# Fitting a nanobody to a sulfur carrier protein

A phenylalanine on a helix of the target offers its ring to both CDR1 and CDR3 of a 122-residue nanobody. The target is the molybdopterin synthase sulfur carrier subunit from the TACK group of archaea. Every structure and outcome here is computed from a model of the interface, and none is measured.

Target sequence: MTKVKVLVFVSLRDKVGWSQKEVMVDGDKIRDLLKSIKSVDGRSLYEIVTENGKLRPNFLILLNGREISFLNGLNTKIKDGDTISIFPPAGGG

Starting nanobody: QVQLVESGGGLVQAGGSLRLSCAASGSIFRIYVNGWYRQAPGKQRELVAVITRGGRAFYADSVEGRSTISSDNAKNTVYLQLSSLKPEDTAVYYCNAHVEYLTPSGKKYTYWGQGTQVTVSS

Predicted structure:
Amino acid sequence: MTKVKVLVFVSLRDKVGWSQKEVMVDGDKIRDLLKSIKSVDGRSLYEIVTENGKLRPNFLILLNGREISFLNGLNTKIKDGDTISIFPPAGGG
Amino acid sequence: QVQLVESGGGLVQAGGSLRLSCAASGSIFRIYVNGWYRQAPGKQRELVAVITRGGRAFYADSVEGRSTISSDNAKNTVYLQLSSLKPEDTAVYYCNAHVEYLTPSGKKYTYWGQGTQVTVSS
Repeated sequence: MTKVKVLVFVSLRDKVGWSQKEVMVDGDKIRDLLKSIKSVDGRSLYEIVTENGKLRPNFLILLNGREISFLNGLNTKIKDGDTISIFPPAGGG
Repeated sequence: QVQLVESGGGLVQAGGSLRLSCAASGSIFRIYVNGWYRQAPGKQRELVAVITRGGRAFYADSVEGRSTISSDNAKNTVYLQLSSLKPEDTAVYYCNAHVEYLTPSGKKYTYWGQGTQVTVSS
């Protein structure tokens, strides 16, 4: 179990019901974190932000201020005390 | 090698405003994402605001409504306007940039500035 702080922005706040939360993750990757977060309708955040195992276009995920596509993408490792920020695509929708 | 230089920090009374700047210089590159972060004594560095190359801005709850992040892509400079400042905003403010070099290898790096002190007195 990995304990991290997660911030979500704009439309994602409505989908998960919070803006910031400490999350216990079963696993040590961004992918595992996304699967550990449940939306208000029961889907995991993973199902919302990915398609065919890849992050949907224009979603942005930062690990301690570093964008994950500059790291190992969804396979980027996380550790206790990390902060993850998740941003949706264009706010018009 | 990209270098980031922050400026615009200083001492300001509560209720006041400051504009922070972060200029990127170096080889031929493109910035995808800029961020402003802050760290108060004894606390972890926290996100303040993020802006994408397309101009989409995002703000932490603590500064939403009191801050504006903007960019001048021609100058490779990002700004953070802080207003209605509170003593709780006292911190060292850091910028970062997610950079892709415009070379055949297209290497990607994240750079951090050295920080600028903002002090808000009551």

That ring is the target's Phe70, near a loop running through Gly65, Arg66 and Glu67. The nanobody's CDR2 meets a hydrophobic patch formed by target Phe9, Val10 and Phe87. Each mutant carries a substitution in the nanobody and is compared with the working design, meaning the best so far.

## CDR2 and the hydrophobic patch

Q: Nanobody Phe58 rests against target Phe9, Val10 and Phe87. Is the mutant with leucine in place of Phe58 predicted to be the better binder?

A: No, it is predicted to be far worse, and no reliable pose emerges. Leucine is also hydrophobic, so the missing ingredient may be the broad, flat ring.

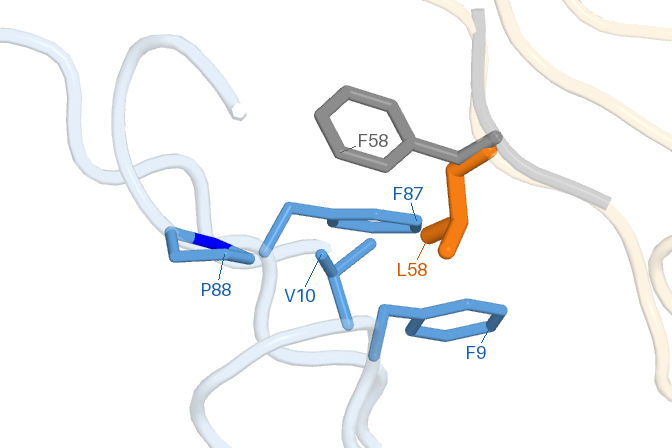
Leucine (orange) in place of Phe58 (gray), laid onto the earlier design's pose, with target Phe9, Val10, Phe87 and Pro88 in blue. Dashes in these pictures mark polar contacts in a single prediction; the text counts only contacts that most of the models share.

Q: With alanine in place of Phe58, over the same patch, is the nanobody expected to hold on any differently?

A: Yes, it loses much of its predicted hold and cannot be placed with confidence. A methyl group probably leaves most of the patch uncovered.

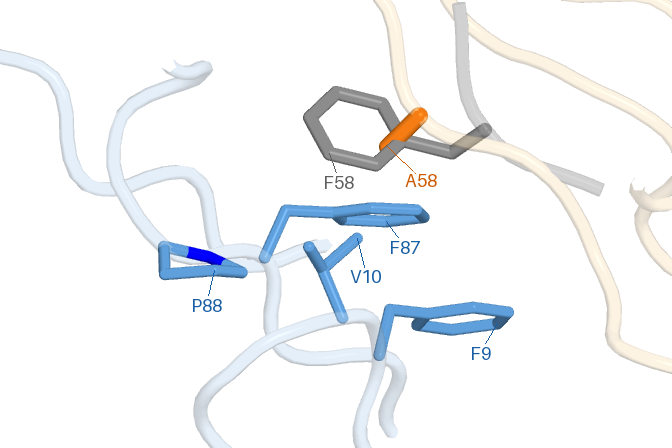
Alanine in place of Phe58, with target Phe9, Val10, Phe87 and Pro88.

Q: What does valine in place of Phe58, again on this patch, do to computed binding strength?

A: Computed strength falls sharply, and the pose is uncertain. Short, branched valine presumably lacks the ring's reach. Phe58 stays.

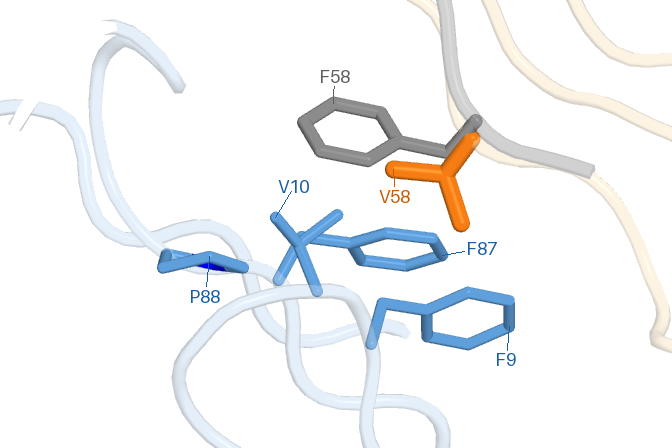
Valine in place of Phe58, laid onto the earlier design's pose, with target Phe9, Val10, Phe87 and Pro88.

## CDR1 and CDR3 along the strand and loop

Q: Val33 in CDR1 lies against target Leu60. Does phenylalanine in place of Val33 affect modelled binding?

A: It doesn't appear to. The ring reaches target Leu62 as well as Leu60, so there seems to be room for it, but the added contact brings no clear gain. Val33 stays.

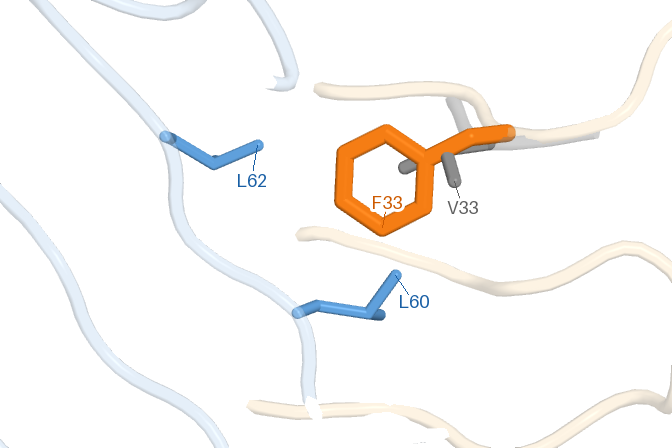
Phenylalanine in place of Val33, with target Leu60 and Leu62.

Q: His98 in CDR3 hydrogen-bonds to the backbone of target Gly65 and Glu67 and presses against Arg66, Glu67 and Phe70. Does asparagine in place of His98 weaken or strengthen predicted binding?

A: It strengthens predicted binding greatly, and this mutant becomes the working design. Asn98 keeps the backbone bonds and the packing with Glu67 and Phe70. Its contact with Arg66 fades, as do those of nanobody Val33 with target Leu60 and nanobody Trp112 with target Gly65. Contacts alone do not explain the gain; perhaps the compact amide meets the backbone with less strain.

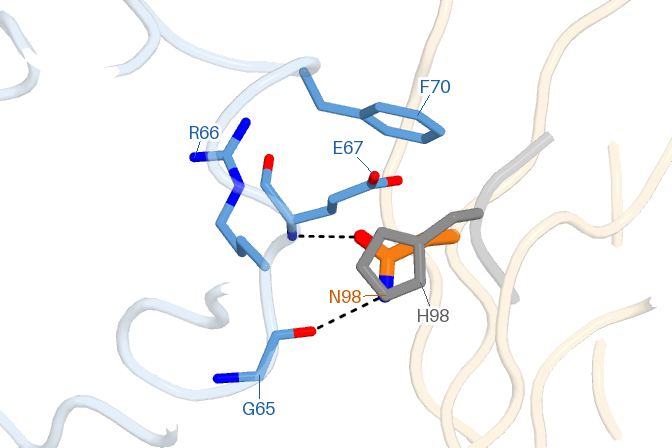
Asparagine in place of His98, with target Gly65, Arg66, Glu67 and Phe70.

## Across the face, from Phe87 to Phe70

Q: Nanobody Phe58 now touches target Pro88 along with Phe9, Val10 and Phe87. Going by the predictions, would I regret ordering tyrosine in place of Phe58?

A: Not really; predicted binding is about the same. The ring still covers Phe9, Val10 and Phe87, which likely explains the tolerance. A hydrogen bond to the Pro88 backbone adds no evident benefit, and Phe58 stays.

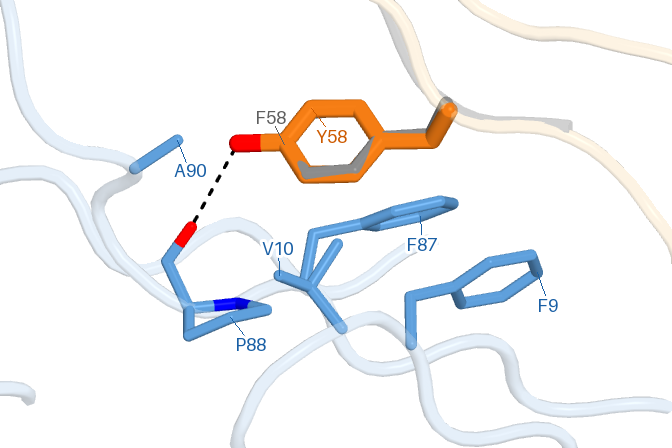
Tyrosine in place of Phe58, with target Phe9, Val10, Phe87 and Pro88.

Q: Tyr32 in CDR1 leans on target Phe70. Is phenylalanine in place of Tyr32 predicted to make a better binder?

A: No, the prediction is comparable, so Tyr32 stays. The new ring also meets Phe70, suggesting that the hydroxyl contributes little.

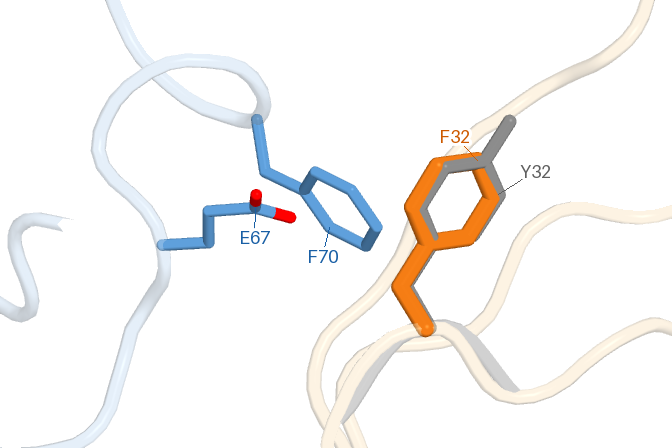
Phenylalanine in place of Tyr32, with target Glu67 and Phe70.

Q: Nanobody Val33 now just grazes target Leu60 and Leu62. With serine in place of Val33, does the modelled hold change?

A: Yes, the modelled hold is far weaker. Serine hydrogen-bonds to target Glu67, but a polar group beside the leucines may cost more than that bond repays. Since phenylalanine is tolerated in the starting design, nonpolar character seems to matter more than size.

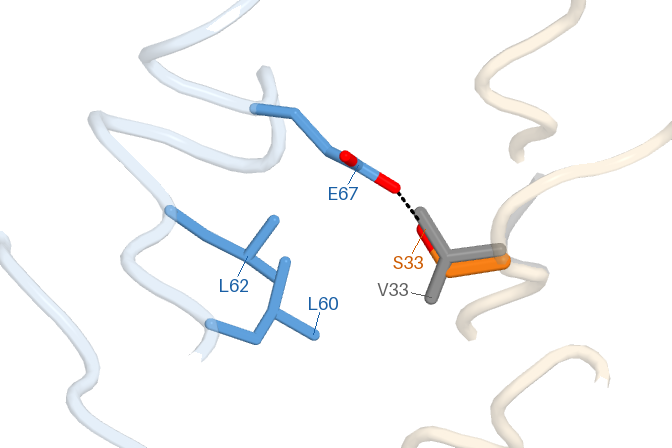
Serine in place of Val33, with target Leu60, Leu62 and Glu67.

Q: Val99 in CDR3 brushes target Phe70. What is the impact of lysine in place of Val99 on predicted binding strength?

A: Predicted strength drops steeply, with no trustworthy pose. So light a contact hardly explains this; valine may support a CDR3 shape that long, charged lysine disturbs.

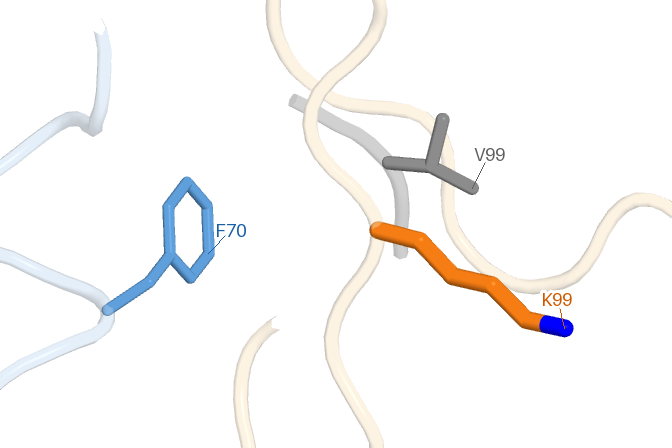
Lysine in place of Val99, with target Phe70.

Q: Tyr109 in CDR3 also brushes target Phe70. Does asparagine in place of Tyr109 affect computed binding?

A: Apparently not. Asparagine makes similarly faint contact, so the large ring seems dispensable. Nanobody Val33 settles back against target Leu60, but the working design is unchanged.

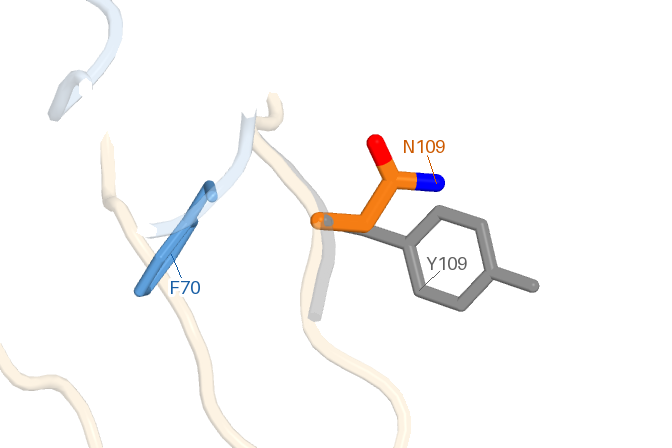
Asparagine in place of Tyr109, with target Phe70.

## The patch and the target's loops

Q: Nanobody Phe58 covers target Phe9, Val10, Phe87 and Pro88. Is proline in place of Phe58 expected to weaken or strengthen binding?

A: It is expected to weaken it greatly. Proline touches Phe9 and Phe87 but misses Val10 and Pro88. It probably covers too little, and may also distort the nanobody's backbone.

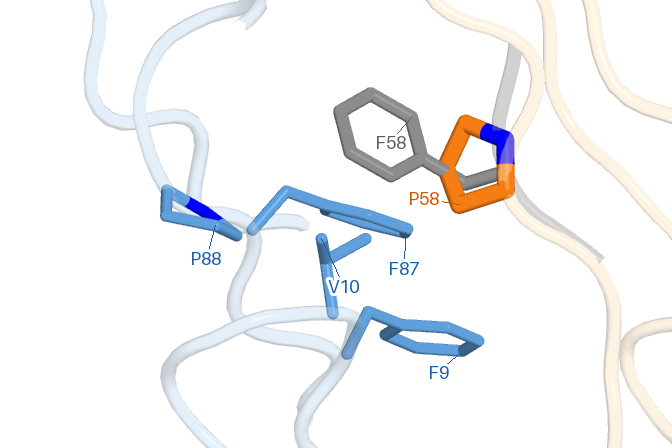
Proline in place of Phe58, with target Phe9, Val10, Phe87 and Pro88.

Q: With Asn98 now present, would the predictions make me regret ordering leucine in place of Phe58 on that same surface?

A: Probably; predicted binding is far worse here too. Leucine contacts target Phe87 and Ala90 while giving up Phe9, Val10 and Pro88. Spanning the patch appears to take an aromatic ring.

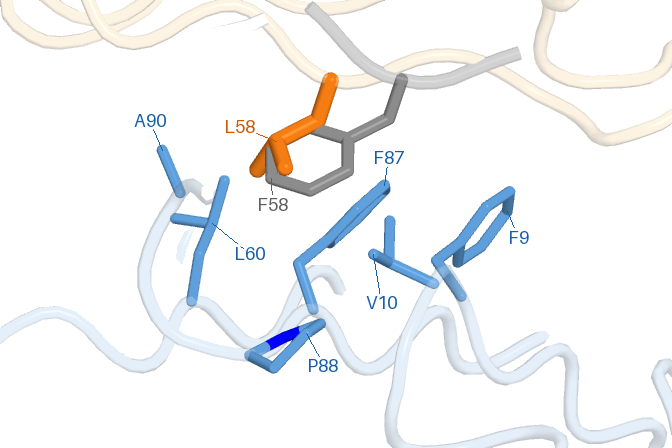
Leucine in place of Phe58, with target Phe9, Val10, Phe87, Pro88 and Ala90.

Q: Arg56 in CDR2 lies against target Ala90. Is the mutant with asparagine in place of Arg56 predicted to bind better?

A: No, it is predicted to be comparable, and Arg56 stays. Asparagine still touches Ala90, and nanobody Val33 regains target Leu60. The positive charge seems unnecessary.

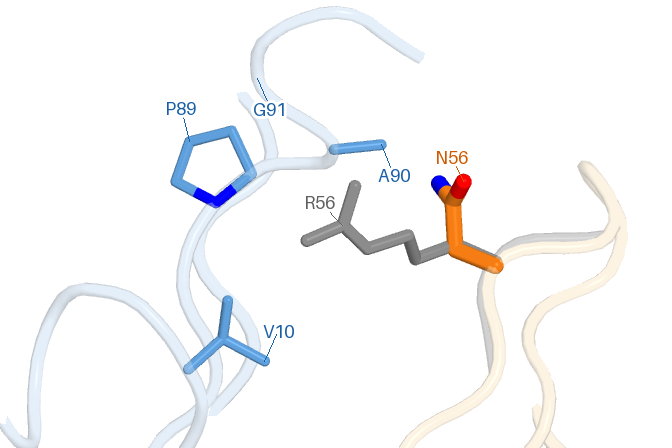
Asparagine in place of Arg56, with target Val10, Pro89, Ala90 and Gly91.

Q: Nanobody Asn98 bonds to the backbone of target Gly65 and Glu67 and nestles against Glu67 and Phe70. With tyrosine in place of Asn98, is the predicted hold any different?

A: Yes, much of the predicted hold is lost, and no dependable pose is found. Asparagine outperforms both histidine and tyrosine, which suggests a tight space suited to a small polar group.

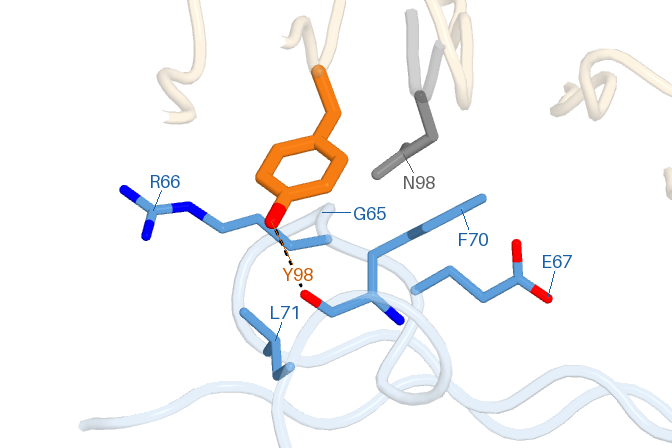
Tyrosine in place of Asn98, with target Gly65, Arg66, Glu67, Phe70 and Leu71.

Q: How does glutamine in place of Arg56, the neighbor of target Ala90, alter computed binding strength?

A: Computed strength is essentially unaffected, and Arg56 again stays. Glutamine keeps the Ala90 contact, which apparently accepts polar side chains of various lengths.

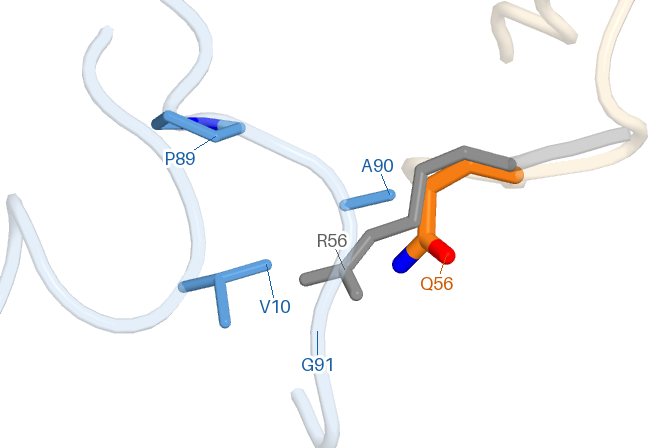
Glutamine in place of Arg56, with target Val10, Pro89, Ala90 and Gly91.

## Around the three CDRs

Q: Nanobody Tyr32 sits against target Phe70. Does arginine in place of Tyr32 affect modelled binding?

A: It seems to: modelled binding improves, and this mutant becomes the working design. Arginine keeps the Phe70 contact and forms a salt bridge with target Glu67. Elsewhere, nanobody Arg56 gains a hydrogen bond to the backbone of target Pro89. The charge pairing, which neither tyrosine nor phenylalanine can offer, is the likely advantage.

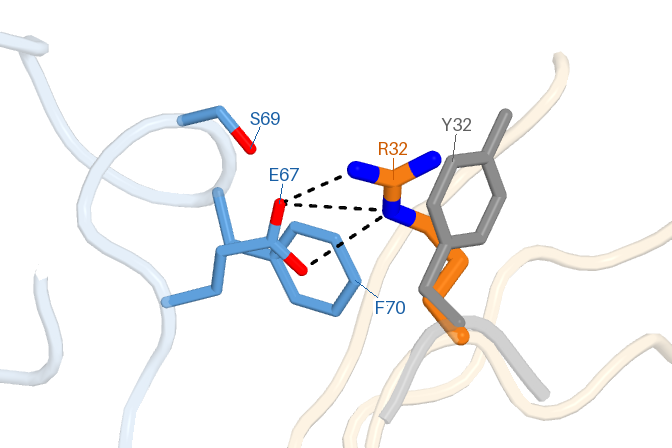
Arginine in place of Tyr32, with target Glu67, Ser69 and Phe70.

Q: Lys107 in CDR3 has no lasting contact with the target. Judging by predicted binding, would I regret ordering proline in place of Lys107?

A: Not really; the prediction is about level, and Lys107 stays. Proline makes no consistent contact either, and the loop seems to accommodate its stiffness.

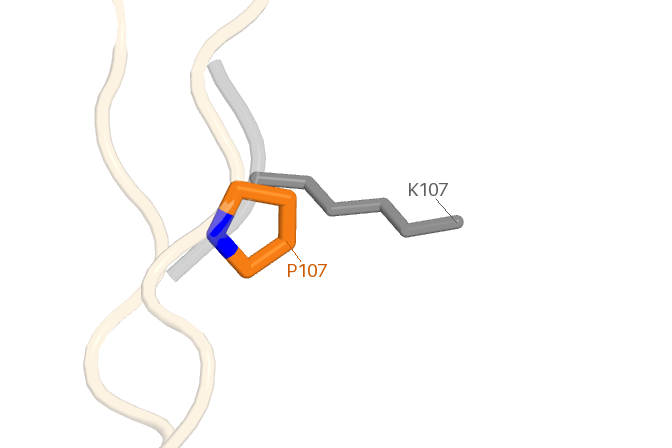
Proline in place of Lys107, with no target residue near enough to draw.

Q: Nanobody Phe58 now contacts target Phe9, Val10, Phe87, Pro88 and Gly91. Alongside Arg32, does tyrosine in place of Phe58 weaken or strengthen predicted binding?

A: Neither; predicted binding is steady, and Phe58 stays. Tyrosine covers Phe9, Val10 and Phe87 and hydrogen-bonds to the Pro88 backbone, while nanobody Arg56 loses its own bond there. Keeping the aromatic ring is probably what counts.

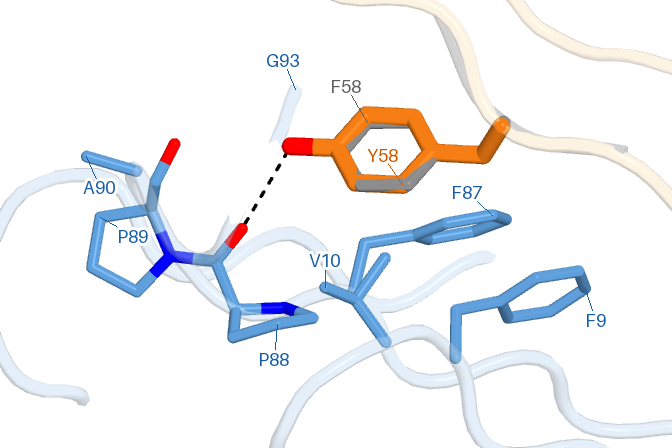
Tyrosine in place of Phe58, with target Phe9, Val10, Phe87, Pro88, Pro89 and Ala90.

## The whole interface

The best design has asparagine in place of His98 and arginine in place of Tyr32. It is predicted to bind far better than the starting nanobody, and its interface is modelled with confidence.

Final nanobody: QVQLVESGGGLVQAGGSLRLSCAASGSIFRIRVNGWYRQAPGKQRELVAVITRGGRAFYADSVEGRSTISSDNAKNTVYLQLSSLKPEDTAVYYCNANVEYLTPSGKKYTYWGQGTQVTVSS

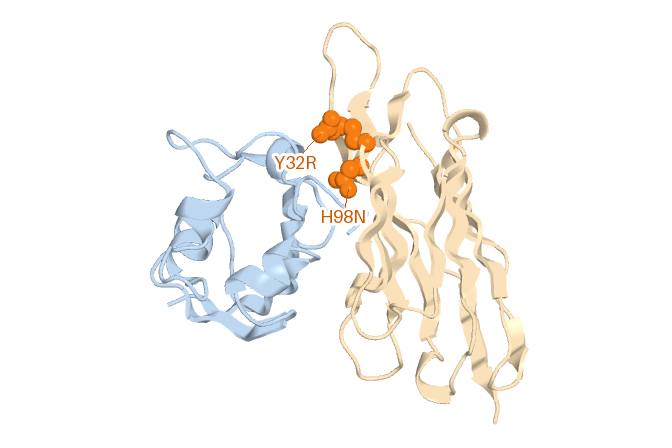
The final complex, with the target pale blue, the nanobody pale orange and the substituted Arg32 and Asn98 as orange spheres.

The predictions favor an aromatic ring at nanobody position 58, spread over target Phe9, Val10 and Phe87. Phenylalanine and tyrosine serve about equally. At position 98 they favor a compact amide that hydrogen-bonds to the backbone of target Gly65 and Glu67. At position 32 they favor arginine, which lies against target Phe70 while pairing with Glu67.

The nanobody's framework also takes part: Asp61 and Glu64 form salt bridges with target Arg13, while Tyr37 and Trp112 meet target Gly65. No mutant tests these contacts, so their importance is unknown. Nanobody positions 56, 107 and 109 tolerate the substitutions tried.

The predictions argue against alanine, valine, leucine or proline at 58, a bulky ring at 98, serine at 33 and lysine at 99. At those last two positions they favor keeping a nonpolar side chain, even where it scarcely reaches the target.